Engineering a nanobody against protein YqjC

The target was protein YqjC from Burkholderiaceae, possibly a single domain of it. Its site was a helical surface where small alanine and serine side chains lay among longer polar and charged ones.

Target sequence: MRRILAAATLSVLATSAFANANSDTCQQKQDKISQQIEYARAHGNTAQVRGLQTALDQTRKNCSDASLEKRRQHRITQAQAKVESREADLKKAQDKNDSPKKIASRQRKLDEAREELKRAQEPVSP

Starting nanobody: QVKLQQSGGGLVQPGGSLRLSCAASESISSPYVMGWYRQAPGNQRELVATIYRSGTIYYADSVKGRFTISRDNAKNTVYLQMNNLEPGDTAVYYCNLMLRLASGSFRDYWGQGTQVTVSS

A model of the two together, with the target as the first chain:
């Protein structure tokens, strides 16, 4: 417990490579810190309560930020696939010597997919 | 109609290696995305590695240098070689394919999941 509480760093929350042999979920980590807060209060250790509350707040933030990044990564994957599909459509139309109107339509869809990818790659705004 | 059959996985000690496979159940056009996700208990599913039709590859930071994604397009199969496994790699691993339908829409297909457990 004390080694876990010494984490003024996000690495305690983010990596299995650190000396945390217990693969706790975000909820389990929060529950453990909450239990430590209850114990510290019951024993009158107000400094420990304050430190543990800071650790709990940081844990909640990091788990929420990680969820946002996981969703962002999936959106990037989907947007990249759309770009590659639209590139293939344009190439196919060019290789078949399709009408200028059809080639222009494929180019517009490619441009739209590229903008979607660019937006997906932008950092998540708070 | 497209079904993904996963194989590989199991229990290994830290530092060990495993190879996961995921094959489409029938002949399909080349997928635009083939990838691996994982989900530990109580966590959201997370992206591990992706290989795009272009050959571009993405790895999550937590697995870079330890995991290698590859594919065999003739067999519509994607592989994940996992080396130097750590307890934090313990999860159910899912493969994913993204196909373009005749309608022009994209559809994700997911494998059934395969348990990987890294424990001493």
């Amino acid at each position: 417990m004390r080694r876990i509480l010494a984490a003024a760093t996000l690495s305690v929350l983010a990596t299995s490579a650190f000396a945390n042999a217990n693969s706790d979920t975000c909820q389990q980590k929060q529950d453990k810190i909450s239990q430590q807060i209850e114990y510290a209060r019951a024993h009158g250790n107000t400094a420990q309560v304050r430190g543990l509350q800071t650790a709990l707040d940081q844990t909640r933030k990091n788990c929420s930020d990680a969820s946002l990044e996981k969703r962002r990564q999936h959106r990037i994957t989907q947007a990249q696939a759309k770009v590659e599909s639209r590139e293939a459509d344009l190439k196919k139309a060019q290789d078949k010597n399709d009408s200028p109107k059809k080639i222009a339509s494929r180019q517009r869809k490619l441009d739209e997919a590229r903008e979607e990818l660019k937006r997906a790659q932008e950092p998540v705004s708070p | 109609q497209v079904k993904l059959q996963q194989s590989g996985g199991g229990l290994v000690q830290p530092g060990g290696s495993l190879r996961l496979s995921c094959a489409a159940s029938e002949s399909i056009s080349s997928p635009y995305v083939m990838g691996w996700y994982r989900q530990a208990p109580g966590n959201q599913r997370e992206l591990v590695a992706t290989i795009y039709r272009s050959g571009t590859i993405y790895y999550a930071d937590s697995v870079k240098g330890r995991f290698t994604i590859s594919r065999d397009n003739a067999k519509n199969t994607v592989y994940l070689q996992m080396n130097n496994l750590e307890p934090g790699d313990t999860a159910v691993y899912y493969c994913n394919l993204m196909l373009r339908l005749a309608s022009g829409s994209f559809r994700d297909y997911w494998g059934q999941g395969t348990q990987v457990t890294v424990s001493s």

All structures were modeled, so every effect on binding is a prediction rather than a measurement. Numbering is sequential along each chain and follows no antibody scheme. Each design was made from the template, meaning the best binder up to that point, by replacements in its binding loops (CDR1, CDR2 and CDR3).

Design 1. Phe106Trp was made in CDR3, and the predicted outcome for binding was a steep decline. Phenylalanine had rested against target Lys82 and Ser85, whereas the variant could not be placed reliably on the target. The larger indole ring may not have fitted against the helix.

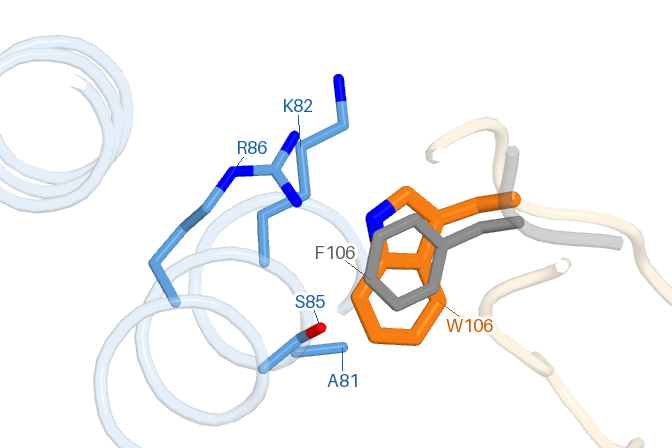
Phe106Trp overlaid on the template's pose, with the old side chain gray, the new one orange and target Ala81, Lys82, Ser85 and Arg86 blue. Dashes in these pictures mark polar contacts in a single prediction; the text counts only contacts that most of the models share.

Design 2. Thr56Ser + Ser105Asn made the binder superior to the template in predicted binding. In CDR2, Ser56 grazed target Glu84, where threonine had made no steady contact, while CDR3 position 105 stayed unengaged. Framework Gln44 also met target Ser67. These small differences did not clearly explain the gain, and both replacements were carried forward.

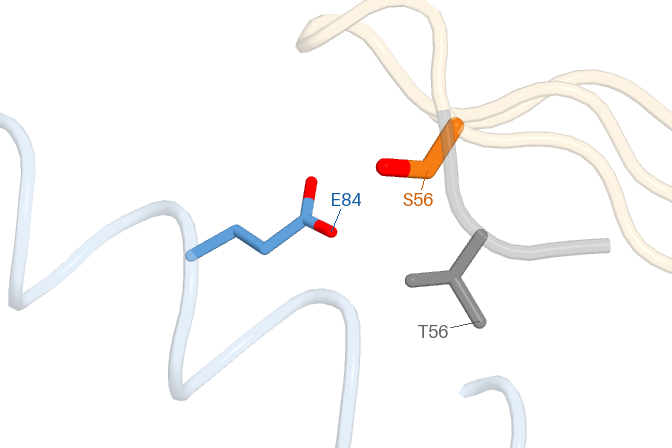
Thr56Ser beside target Glu84.

Design 3. The modeled interface after Tyr52Asn + Asp108Trp was far less stable, with no dependable binding arrangement. Tyr52 in CDR2 had lain across target Thr77, Gln80 and Glu84, and Asp108 in CDR3 had hydrogen-bonded to target His74 and Gln78. Either loss, or the bulk of tryptophan, could have been responsible.

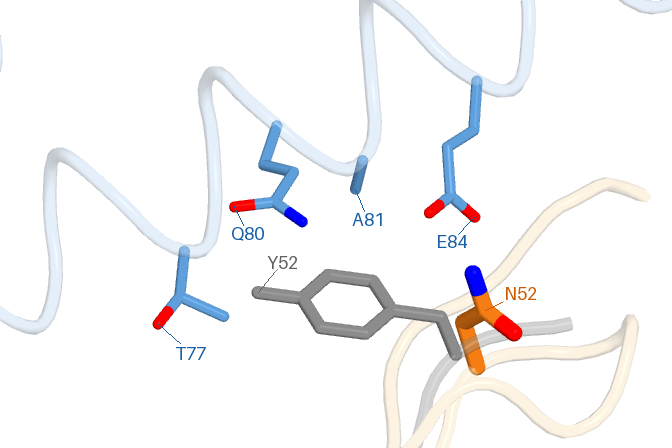
Tyr52Asn overlaid on the template's pose near target Thr77, Gln80, Ala81 and Glu84.

Design 4. The Thr50Ser + Tyr52Arg variant was predicted to lose much of its affinity. Thr50 in CDR2 had only brushed target Thr77, so exchanging the well-packed tyrosine for a long, charged arginine was the likelier cause, although neither replacement was tested alone. No convincing complex emerged, despite the opposite charge of nearby target Glu84.

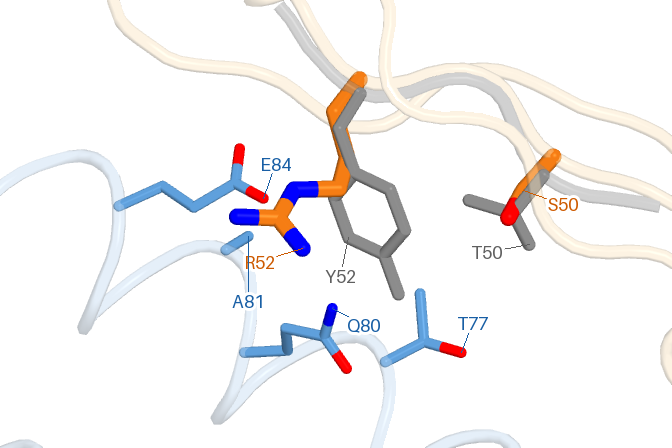
Thr50Ser + Tyr52Arg overlaid on the template's pose near target Thr77, Gln80, Ala81 and Glu84.

Design 5. Met98Phe was introduced in CDR3, and computed binding improved. Methionine had touched target Thr77 and Gln78, whereas phenylalanine covered Gln78, Ala81 and Lys82. A flat, rigid ring probably suited the patch formed by the alanine methyl group and its neighbors' aliphatic stems. Binder Pro31 and Thr50 gained packing on target Ser85 and Thr77, respectively, while binder Asp108 and Trp110 let go of target His74. Phe98 joined the template.

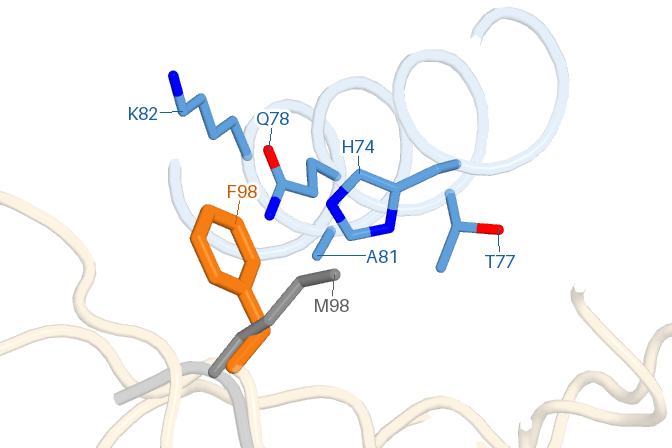
Met98Phe with target His74, Thr77, Gln78, Ala81 and Lys82.

Design 6. Pro31Ile + Phe98Leu left the binder far inferior to the template in predicted binding, without a trustworthy fit. The pair removed both the rigid CDR1 proline that met target Ser85 and the ring over target Ala81. Loop shape and packing may both have suffered.

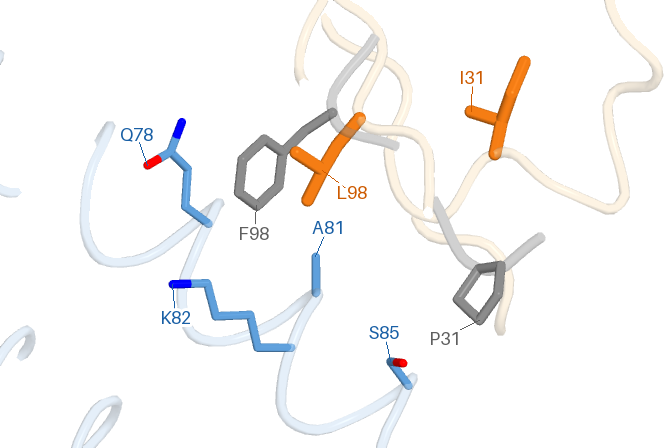
Pro31Ile + Phe98Leu overlaid on the template's pose near target Gln78, Ala81, Lys82 and Ser85.

Design 7. After Ser54His + Asp108Ser, the interface was predicted to be much less stable, and its geometry was uncertain. Ser54 in CDR2 had held target Glu84 through backbone and side-chain hydrogen bonds, and binder Asp108 had bonded to target Gln78. Histidine may have been too large for the first role, or serine too short for the second.

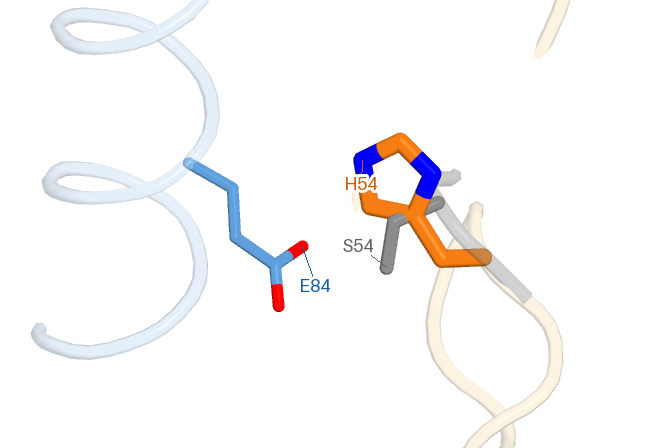
Ser54His beside target Glu84.

Design 8. The Val33Ile variant was expected to lose affinity sharply. This CDR1 valine had sat against target Thr77 and Ala81, and with isoleucine no reliable complex was found. Such sensitivity to one added methylene group suggested a tightly enclosed position.

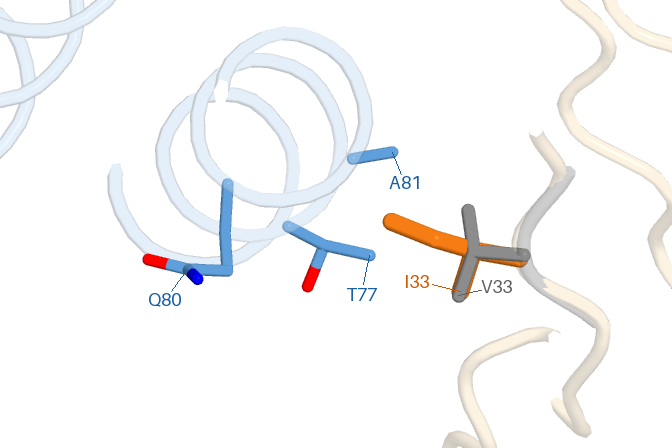
Val33Ile overlaid on the template's pose near target Thr77, Gln80 and Ala81.

Design 9. Phe106Tyr was made, and predicted binding fell steeply. The template's ring lay against target Ala81, Lys82 and Ser85, but the variant had no well-defined placement. The added hydroxyl may have been crowded, or buried without a hydrogen-bonding partner.

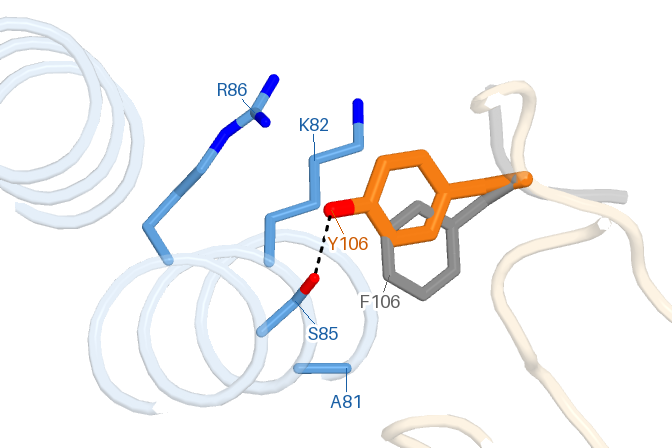
Phe106Tyr with target Ala81, Lys82, Ser85 and Arg86.

Design 10. Ser54Gly made the binder inferior to the template in modeled binding. Glycine scarcely reached target Glu84, and the serine's hydrogen bonds were gone. New bonds from binder Tyr52 to target Gln80 and the Thr77 backbone apparently did not compensate, which pointed to Glu84 as an anchor.

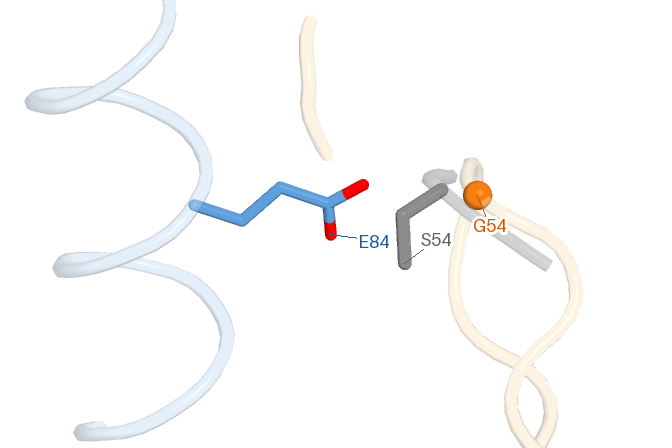
Ser54Gly beside target Glu84.

Design 11. The computed interface after Tyr58Phe + Phe106Ser was far less stable, and the binder's position was unresolved. CDR2 lost the hydroxyl of Tyr58, which had hydrogen-bonded to target Gln73, and CDR3 lost the ring covering target Ala81, Lys82 and Ser85. The two effects could not be separated.

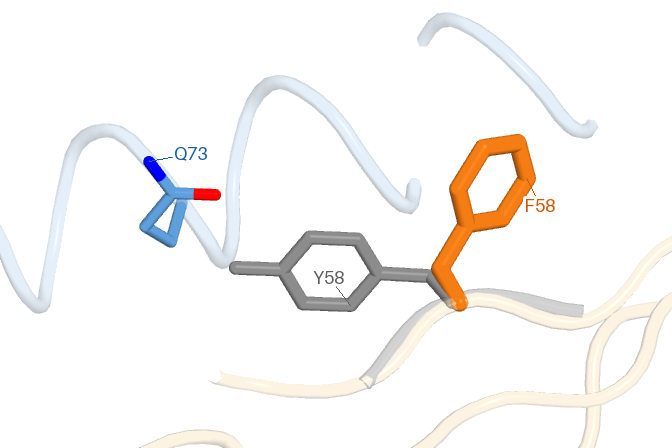
Tyr58Phe overlaid on the template's pose near target Gln73.

Design 12. The Phe106Leu variant was predicted to lose a great deal of affinity and gave no credible complex. Leucine was still hydrophobic, but its branched shape probably could not reproduce the ring's flat contact with target Ala81, Lys82 and Ser85. Together with designs 1 and 9, this suggested a close fit to phenylalanine.

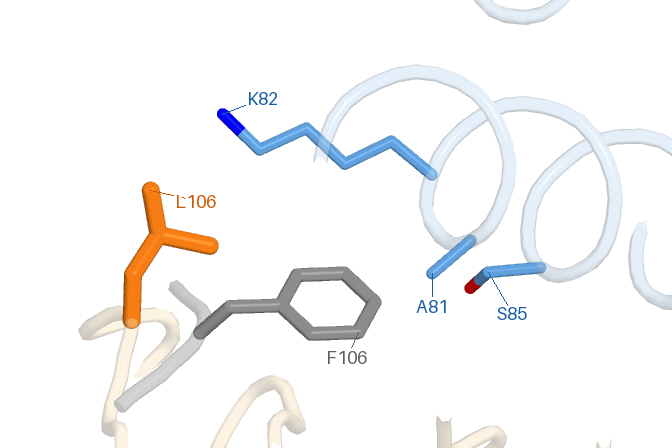
Phe106Leu overlaid on the template's pose near target Ala81, Lys82 and Ser85.

Design 13. Phe98Leu was made alone, and the predicted outcome was a decline. Leucine kept contact with target Gln78 but not Ala81 or Lys82. Binder Pro31, Thr50 and Phe106 also lost packing, although Tyr32 and Trp110 gained some, so the ring seemed to help seat the surrounding interface. The loss was milder than in design 6, implying that Pro31Ile had added to the damage there.

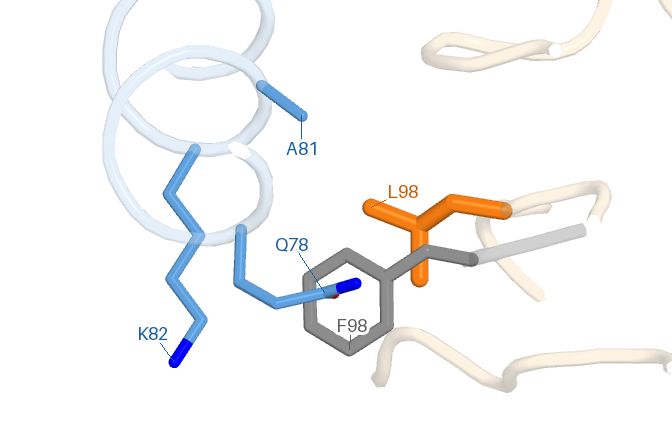
Phe98Leu with target Gln78, Ala81 and Lys82.

Design 14. Tyr52Leu left the binder about on par with the template in predicted binding. Leucine retained target Gln80 and Glu84 but released Ala81. The binder shifted, bringing its Pro31 to target Glu84 and its Val33 to target Gln80 in place of their former partners, and framework Leu47 gained a backbone hydrogen bond to target Gln73. The ring thus appeared dispensable, but the template stayed unchanged.

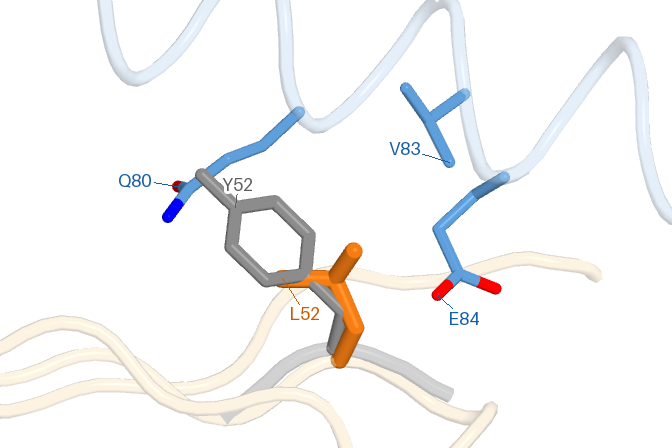
Tyr52Leu with target Gln80, Val83 and Glu84, the old binder overlaid on the new pose.

Design 15. The interface after Tyr52Asp was predicted to be much less stable, with no settled orientation. Tyrosine had covered target Gln80, Ala81 and Glu84, and a carboxylate in its place would plausibly have repelled that glutamate.

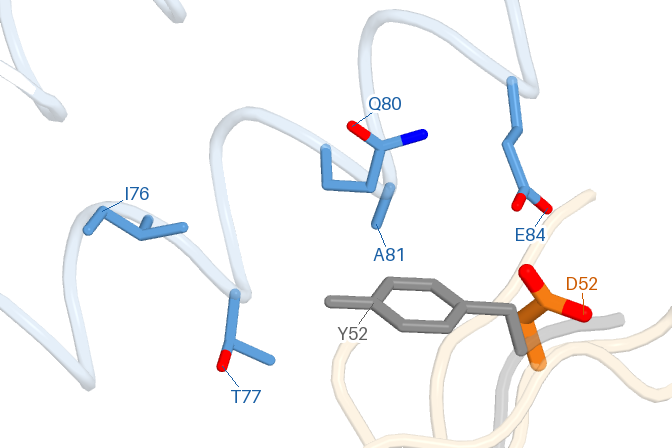
Tyr52Asp overlaid on the template's pose near target Ile76, Thr77, Gln80, Ala81 and Glu84.

Design 16. The Phe98Arg variant was expected to lose affinity heavily and could not be positioned with confidence. Arginine removed the ring from target Gln78, Ala81 and Lys82, and probably brought an unfavorable positive charge close to the lysine.

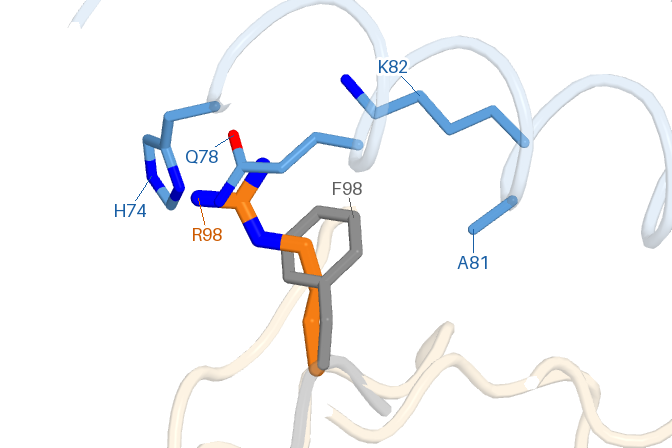
Phe98Arg overlaid on the template's pose near target His74, Gln78, Ala81 and Lys82.

Design 17. Tyr52Ser was introduced, and the predicted outcome was an improvement. Serine gave up tyrosine's contacts with target Gln80 and Ala81, but stayed against Glu84 and hydrogen-bonded to it. The binder shifted so that its Pro31 reached target Glu84 and Ala88, its Val33 traded target Thr77 for Gln80, and its framework Tyr37 left target His74. A short, neutral donor probably let CDR2 settle around the glutamate. Ser52 was kept.

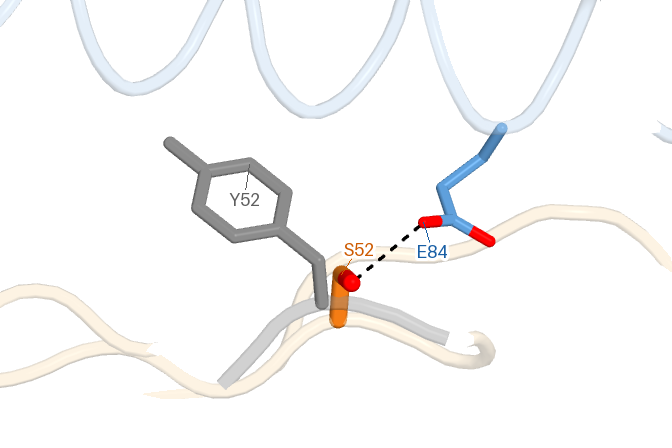
Tyr52Ser with target Glu84, the old binder overlaid on the new pose.

Design 18. Ser54Pro + Arg100Gln made the binder far inferior to the template in computed binding, with no reliable arrangement. Proline lacked the hydroxyl and backbone NH with which serine could bond to target Glu84. In CDR3, Arg100 had lain along target Ser85 and formed a salt bridge with Asp89, which neutral glutamine could not replace. Either loss might have sufficed.

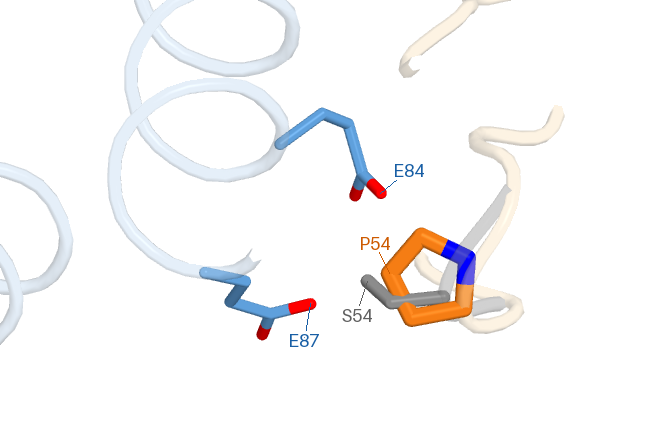
Ser54Pro overlaid on the template's pose near target Glu84 and Glu87.

The best binder was design 17, which carried Tyr52Ser + Thr56Ser + Met98Phe + Ser105Asn. It was predicted to bind far better than the starting nanobody, through a confidently modeled interface.

Final sequence: QVKLQQSGGGLVQPGGSLRLSCAASESISSPYVMGWYRQAPGNQRELVATISRSGSIYYADSVKGRFTISRDNAKNTVYLQMNNLEPGDTAVYYCNLFLRLASGNFRDYWGQGTQVTVSS

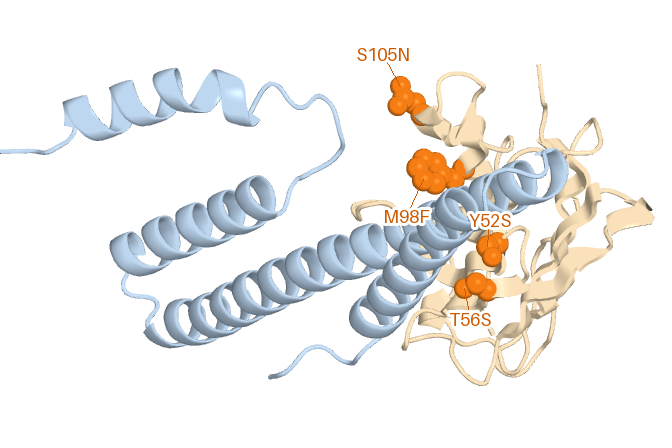
The final complex, with the target pale blue, the binder pale orange and side chains differing from the start as orange spheres.

Overall, the predictions favored closely fitted nonpolar side chains around target Ala81, namely binder Val33, Phe98 and Phe106, with Pro31 farther along the helix. Around target Glu84 they favored small, neutral hydrogen-bond donors, Ser52 and Ser54. In the final model, binder Thr50 and Ser56 also bonded to target Gln80, binder Tyr58 to target Glu69 and Gln73, and binder Arg100 to target Asp89, although no single replacement isolated their worth.

The predictions argued against extra bulk at binder position 33, a negative charge at 52, loss of hydrogen bonding at 54, leucine or arginine at 98, and every tested alternative to phenylalanine at 106.